The target is an ankyrin repeat domain-containing protein from Enterobacterales: MKKLIILFIMLFSALPMQGCEKKMNYEAKNYFKGKNLEVAKIISDGDRNLLKKEISAMSKMELNLKAKEDMTLLFWAILNSMDDNATPERLNIITDLVKAGADPLQPRDKGKSSPAEFVMKASRGVWIRAMLDGGLNPNAKDRTYNEPIVFESRYAPNNDSLKVMLDYGVDKNIKNSLGQTLLMSAFLSSSFEQVKLLLEKGAEPNPVDDSGLSMITIVNREIKDSKEGSEYNSECKVILALMKEHGAG

Our starting binder is this nanobody, numbered sequentially along its chain: QVQLQESGGGLVQAGGSLRLSCAASGSTLSEMAVGWYRQAPGKEREQVAGIFAKFFIHYADSVKGRFTISRDNDTVYLQMNSLKPEDTAVYYCAANKDPFGFGEDSMEYWGQGTQVTVSS

Predicted starting complex, target first:
Amino acid sequence: MKKLIILFIMLFSALPMQGCEKKMNYEAKNYFKGKNLEVAKIISDGDRNLLKKEISAMSKMELNLKAKEDMTLLFWAILNSMDDNATPERLNIITDLVKAGADPLQPRDKGKSSPAEFVMKASRGVWIRAMLDGGLNPNAKDRTYNEPIVFESRYAPNNDSLKVMLDYGVDKNIKNSLGQTLLMSAFLSSSFEQVKLLLEKGAEPNPVDDSGLSMITIVNREIKDSKEGSEYNSECKVILALMKEHGAG
Amino acid sequence: QVQLQESGGGLVQAGGSLRLSCAASGSTLSEMAVGWYRQAPGKEREQVAGIFAKFFIHYADSVKGRFTISRDNDTVYLQMNSLKPEDTAVYYCAANKDPFGFGEDSMEYWGQGTQVTVSS
């Protein structure tokens, strides 16, 4: 038993030393210093138990420190959980960080995106679920523009993250700074599968923005102003029919 | 130093398709945020699509549903379907070692661009 464990450990420790060259761009030392470097290495190792111990003693200021290139511990945890690394343990590290006070709404200095906004655009909802499990409010707004983070779902390649937000009780009729609901905003961005999903899930089918412009008015205008028989014109007619089916005038 | 090269541009009729490719030398794109940008004459450059890893893909409103960004090892592609005259622009590949840096001001490496012209 002990000889097998030693052999197994020696085999694993020898593999990185066999001269196999890898292009590695993401080392914690390239971003973090001091205590945060130690914590970032623990995140890289995927050691959830040690991470929970170390972060329990950290202040919110320390947890949210912006390192080189605006890297934060929460963004670092997202990076280390990408693709096939989205294991339960690495996703739970994201949850643990948010529970401890890492801010999923903290904007980058460049680009202004926050961790929550970034993962809302992902093709899988596992990352936003990890943050919601950590205490992120599904109705939260970004800190830069005061826009509900759920609106980022318009830019995602599918509706997986939006479905997770709906499951966690996001207000289906939450409004942006223009008074638009997500249904209205999704239509304006030609996210027609998202429009259909929101109607199916019971969103208000004829919202009105702050200027008094109703979705029925917008959809009828797009039908009128688009080429008859085009794919866009046909999709708008389908959307209008669905809106009426769900109770729009 | 990373050097990016776009290819696949050209002239196409409205409704047609083109596939752009972006390849790097001096490093690998597989660990970078990669974006496609375009600049039409007299217009500001705008992001068209971005990709980081397998599951972090996003699109501008104007191209969602028509364009698909993808990658194959160290090559990033932009498949452009149902092209319209308003898609006429120089298309740029850009990359950032920071995986979360998709803003134009944050991109570290830029290709020289490839012209896409869509005739009506």

Nothing here is measured in a lab: every structure and every outcome is a model's prediction.

## Round 1: Y59F

We begin in the binder's CDR2, where Tyr59 only grazes the target's Tyr155 and Pro157. Introduce Y59F and what you get is no real shift in predicted binding. The pose moves, with Phe59 resting against Pro157 and making a backbone-to-backbone hydrogen bond with Tyr155. The hydroxyl seems dispensable. The starting design remains our template, the best design so far, on which the next substitution is made.

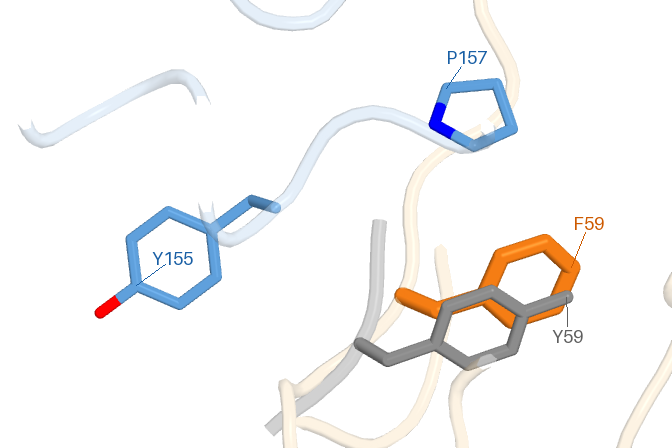
Y59F beside target Tyr155 and Pro157, with the old side chain in gray, the new one in orange and target residues in blue. In every panel, a dashed line is a polar contact in that particular model; some don't hold up in repeat predictions, and the text doesn't count them.

## Round 2: S106K

In CDR3, the binder's Ser106 lies against the target's Lys110. Per the model, binding after S106K moves neither up nor down relative to the template. The lysine finds no lasting partner. Elsewhere, binder Glu104 gains contacts with target Lys112 and Ser113, while binder Phe100 loses target Met82. These changes may cancel out, and we keep serine.

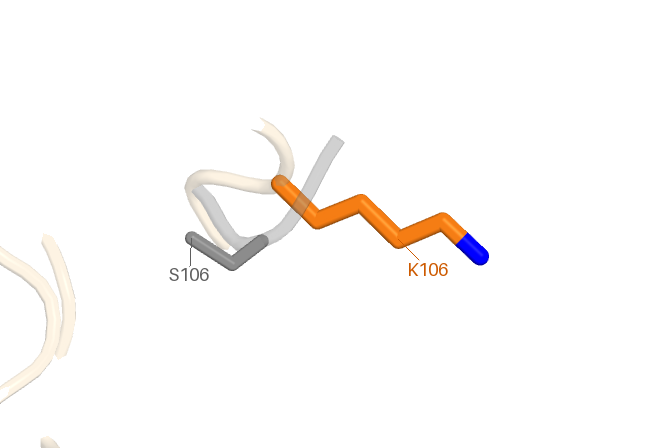
S106K, with the old binder laid onto the new pose and no target residue near enough to draw.

## Round 3: S106R

The same serine, next to target Lys110, now becomes arginine. For S106R, the model expects binding to fall. It cannot place this variant reliably, so we have no new contacts to read. Repulsion from Lys110 is not a sufficient explanation, since lysine is tolerated; arginine's broader tip may be harder to fit. Serine stays.

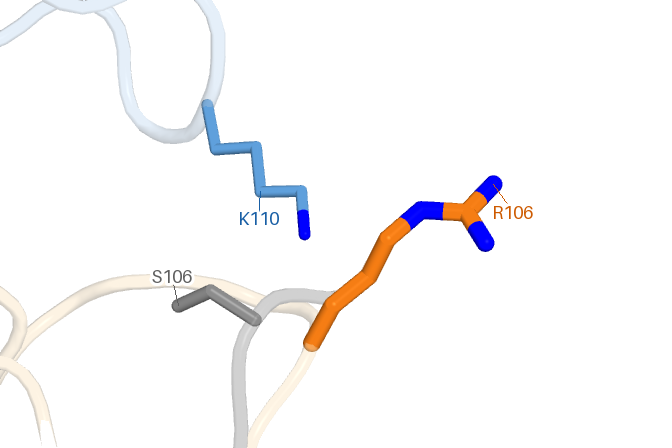
S106R laid onto the template's pose, beside target Lys110.

## Round 4: D98G

Asp98, also in the binder's CDR3, forms a salt bridge with target Arg108 while sitting near the like-charged target Glu69. Following D98G, the complex is predicted to be much less stable, and the template stands. No dependable pose emerges. Losing the salt bridge is a plausible cause, and glycine may also loosen the loop.

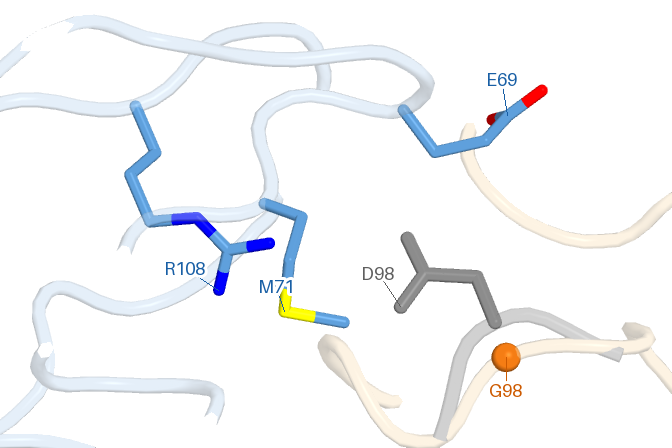
D98G with target Glu69, Met71 and Arg108.

## Round 5: K54N

Back in CDR2, binder Lys54 leans on target Asp83, hydrogen bonds to it through the backbone, and forms a salt bridge with target Asp84. With K54N applied, predicted binding is reduced, so we keep lysine. The variant's placement is uncertain, but a short, neutral amide probably suits this acidic patch less well than a long, positive side chain.

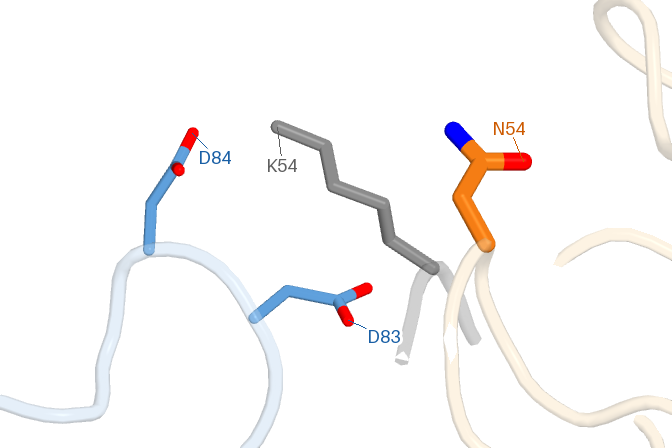
K54N laid onto the template's pose, beside target Asp83 and Asp84.

## Round 6: F52L

Phe52 in the binder's CDR2 sits against a hydrophobic group of target residues: Tyr26, Leu79 and Met82. Were the binder to take on F52L, the expected result would be an improvement in binding. Leucine retains only the Met82 contact, so the contacts alone do not explain the gain. Perhaps the ring is bulkier than this spot comfortably allows. Leu52 enters the template.

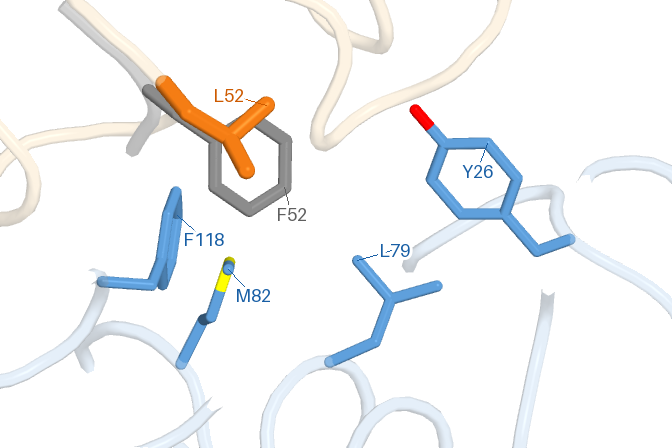
F52L among target Tyr26, Leu79, Met82 and Phe118.

## Round 7: A53I

Next door, binder Ala53 just brushes the target's Met82 and Asp83. Introduce A53I and what you get is a steep decline in predicted binding. The model offers no trustworthy pose. My inference is that a large, branched side chain has no room where CDR2 approaches the target so closely. Alanine remains.

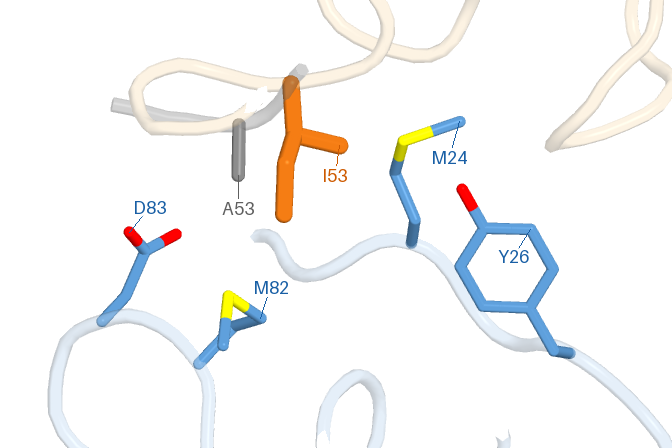
A53I with target Met24, Tyr26, Met82 and Asp83.

## Round 8: E31N

Over in CDR1, binder Glu31 forms a salt bridge with target Lys22, touches target Asn25 and Tyr26, and makes a backbone hydrogen bond to Tyr26. Per the model, binding after E31N stays about level with the template. Asparagine keeps both Tyr26 interactions and gives up the others, which suggests that the salt bridge contributes little. We continue with glutamate.

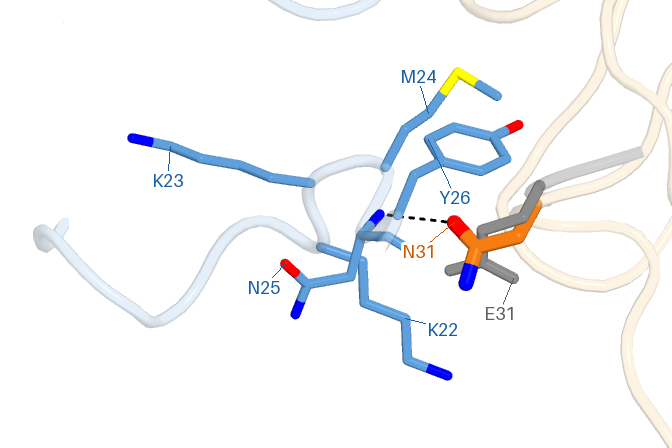
E31N alongside target Lys22, Lys23, Met24, Asn25 and Tyr26.

## Round 9: F55S

The binder's Phe55, in CDR2, lies against target Asp83, Arg124 and Trp127, and its backbone hydrogen bonds to target Asp83 and Ser123. For F55S, the model expects binding to rise. Serine loses Arg124 but preserves the other contacts, and its hydroxyl adds hydrogen bonds to the side chain and backbone of Asp83. A small donor apparently serves this acidic site better than a ring does. Ser55 joins Leu52 in the template.

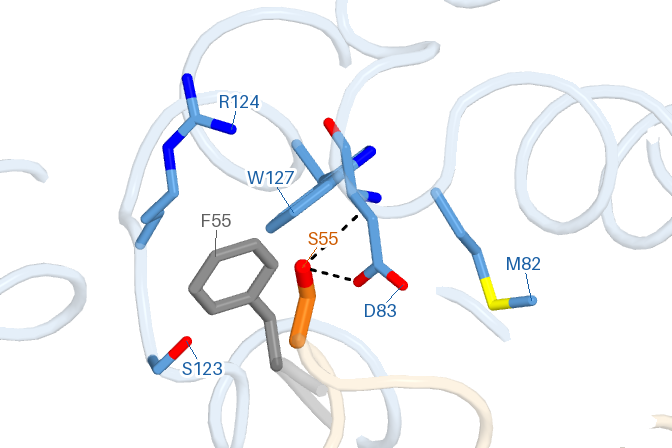
F55S with target Met82, Asp83, Ser123, Arg124 and Trp127.

## Round 10: D98L

In this template, binder Asp98 forms salt bridges with target Arg108 and Lys112, still close to target Glu69. Following D98L, the modelled complex is far less stable. Leucine touches Glu69, but both bridges are gone, and the binder's neighboring Pro99 and Phe100 lose target Met71 and Leu79, respectively. Together with the glycine result, this suggests that the carboxylate anchors CDR3 and is worth any repulsion from Glu69. Aspartate stays.

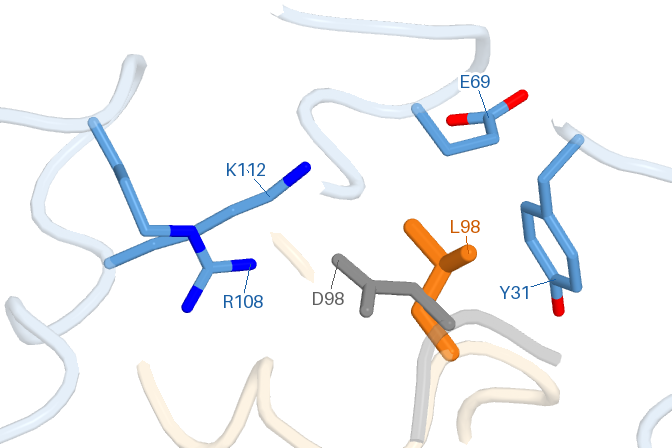
D98L with target Tyr31, Glu69, Arg108 and Lys112.

## Round 11: H58R

His58 in the binder's CDR2 nestles against target Lys121 and Tyr155. With H58R applied, binding is predicted to weaken. Arginine gives up both contacts and brings a positive charge close to Lys121, while binder Asp61, in the framework, also loses Tyr155. Repulsion and poorer packing probably both contribute, and we retain histidine.

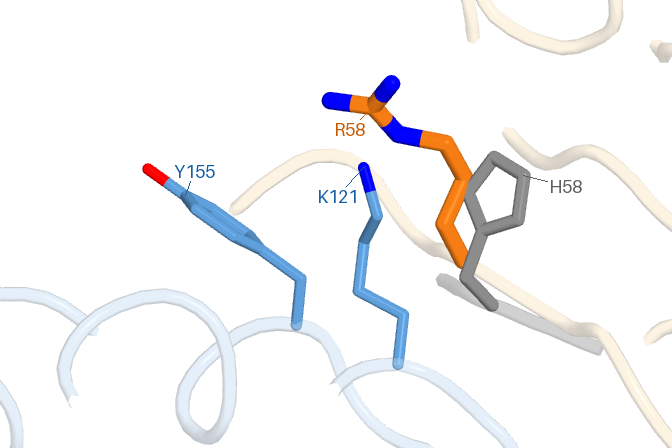
H58R beside target Lys121 and Tyr155.

## Round 12: L52Q

We return to binder position 52, where leucine touches only target Met82. Were the binder to take on L52Q, the computed result would be stronger binding. Glutamine also rests on Met82, and a few contacts elsewhere disappear, including the bond from binder Ser55 to the backbone of target Asp83. Again, the contacts do not account for the gain. A flexible, polar side chain may simply sit more easily here. Gln52 goes into the template.

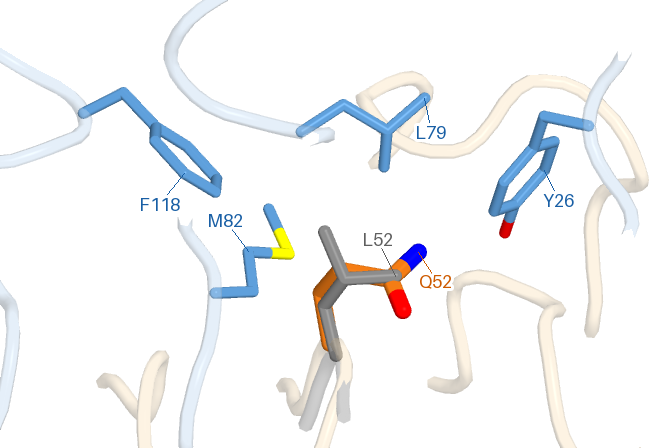
L52Q among target Tyr26, Leu79, Met82 and Phe118.

## Round 13: S55A

Binder Ser55 now hydrogen bonds to target Asp83 through its hydroxyl, and to target Asp83 and Ser123 through its backbone. Introduce S55A, which removes only that hydroxyl, and what you get is a large drop in predicted binding. The pose shifts, alanine scarcely reaches Asp83, and binder Gln52, His58 and Tyr59 all lose contacts. Small size alone is apparently insufficient; the hydroxyl seems to help hold CDR2 in register. We keep serine.

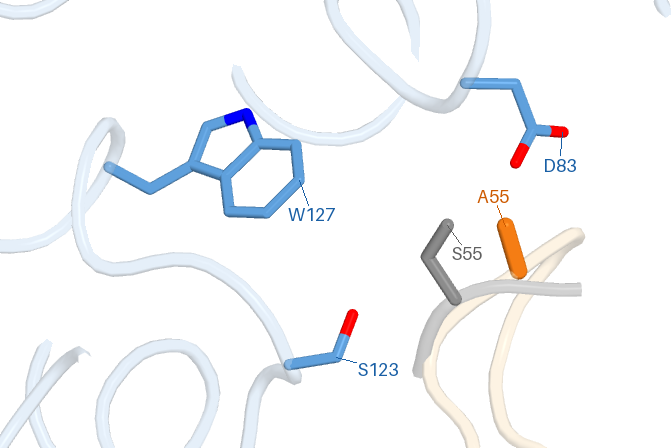
S55A with target Asp83, Ser123 and Trp127.

## Round 14: S106F

In CDR3, binder Ser106 is by now only in glancing contact with target Lys110. Per the model, binding after S106F moves sharply downward from the template. The ring does settle against target Lys110 and Gly111, so the contacts leave the loss unexplained. Considering lysine and arginine too, this position may tolerate a slender side chain better than one with a broad, flat group. The template is unchanged.

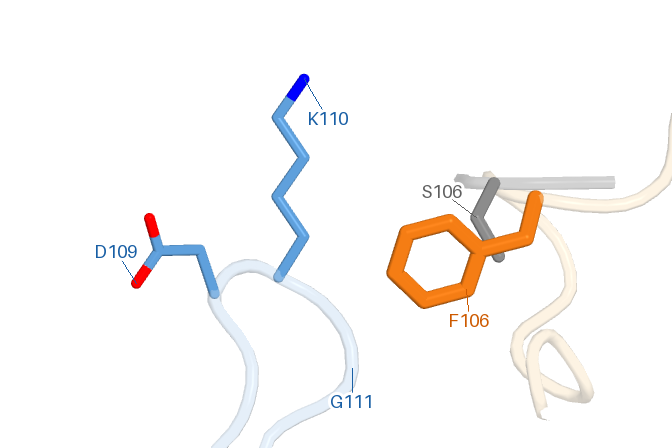
S106F beside target Asp109, Lys110 and Gly111.

## Round 15: A53S

Ala53 in the binder's CDR2 currently rests on target Met82. For A53S, the model expects binding to hold. Serine trades that contact for a hydrogen bond to target Asp83. Elsewhere there are gains and losses: binder Gln52 bonds to target Tyr26, for instance, while binder Ile57 leaves target Pro157. The exchange looks even, and it fits the idea that this position needs something small. Alanine is retained.

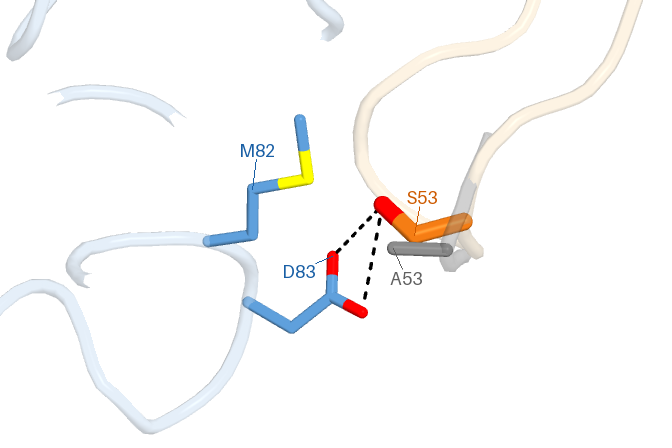
A53S beside target Met82 and Asp83.

## Round 16: I57T

Further along CDR2, binder Ile57 makes a nonpolar contact with target Pro157. Following I57T, the complex is expected to be much less stable. Threonine only skims target Lys121 and Pro157, and the binder shifts. New contacts appear, but binder Glu31 loses its hydrogen bonds to target Asn25 and Tyr26, and binder Gln52 leaves target Met82. Isoleucine's hydrophobic bulk may help set the binder's orientation, and it stays in the template.

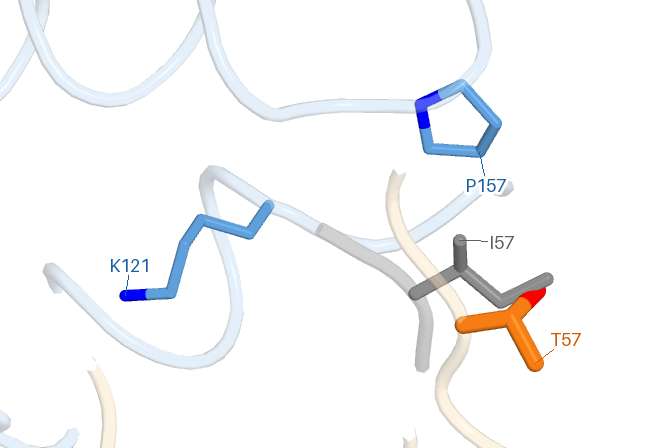
I57T with target Lys121 and Pro157.

## Round 17: F100M

Phe100 in the binder's CDR3 is surrounded by target Met71, Phe75, Leu79, Met82, Arg108 and Phe118. With F100M applied, predicted binding is greatly reduced. Methionine keeps most of the hydrophobic partners, but loses Met71 and meets Arg108 only through a backbone hydrogen bond. A flexible chain probably fills this pocket less well than a rigid aromatic ring. We keep phenylalanine.

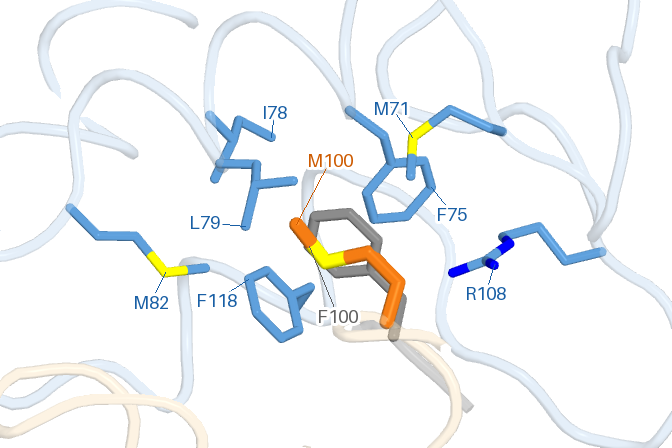
F100M among target Met71, Phe75, Ile78, Leu79, Met82, Arg108 and Phe118.

## What the predictions favor

The best design carries F52Q, reached by way of leucine, and F55S. It is predicted to bind far better than the starting nanobody, and the model is confident about its interface.

Here is its sequence: QVQLQESGGGLVQAGGSLRLSCAASGSTLSEMAVGWYRQAPGKEREQVAGIQAKSFIHYADSVKGRFTISRDNDTVYLQMNSLKPEDTAVYYCAANKDPFGFGEDSMEYWGQGTQVTVSS

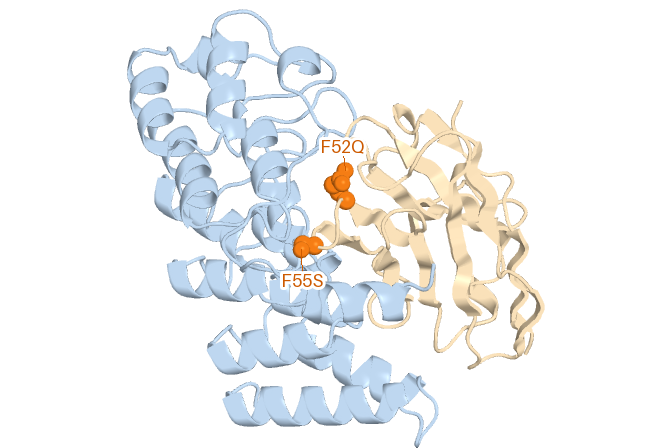
The whole final complex, with the target in pale blue, the binder in pale orange and the side chains changed by F52Q and F55S as orange spheres.

So what does this target want? In the predictions, the binder's CDR2 and CDR3 carry most of the interface. Binder Pro99, Phe100 and Phe56 cover the hydrophobic surface around target Leu79, Met82 and Phe118. Of those, only position 100 is tested, and there the aromatic ring is strongly preferred to methionine. Close by, the predictions favor aspartate at binder position 98, paired with target Arg108.

Around target Met82 and Asp83, they favor glutamine at binder position 52, a small residue at 53, lysine at 54 and the hydroxyl of serine at 55. Toward target Tyr155 and Pro157, they favor hydrophobic isoleucine at binder position 57 and histidine at 58, with either tyrosine or phenylalanine at 59. The binder's framework residues Asp61 and Lys64 also engage target Arg154, though their importance is untested, and binder position 31 accepts glutamate or asparagine against target Tyr26.

The things to avoid in the binder, according to the model, are branched bulk at 53, arginine at 58, and arginine or phenylalanine at 106. Avoid, too, stripping away the hydroxyl at 55, the hydrophobic bulk at 57, the negative charge at 98 or the ring at 100, since each of those losses carries a large predicted cost.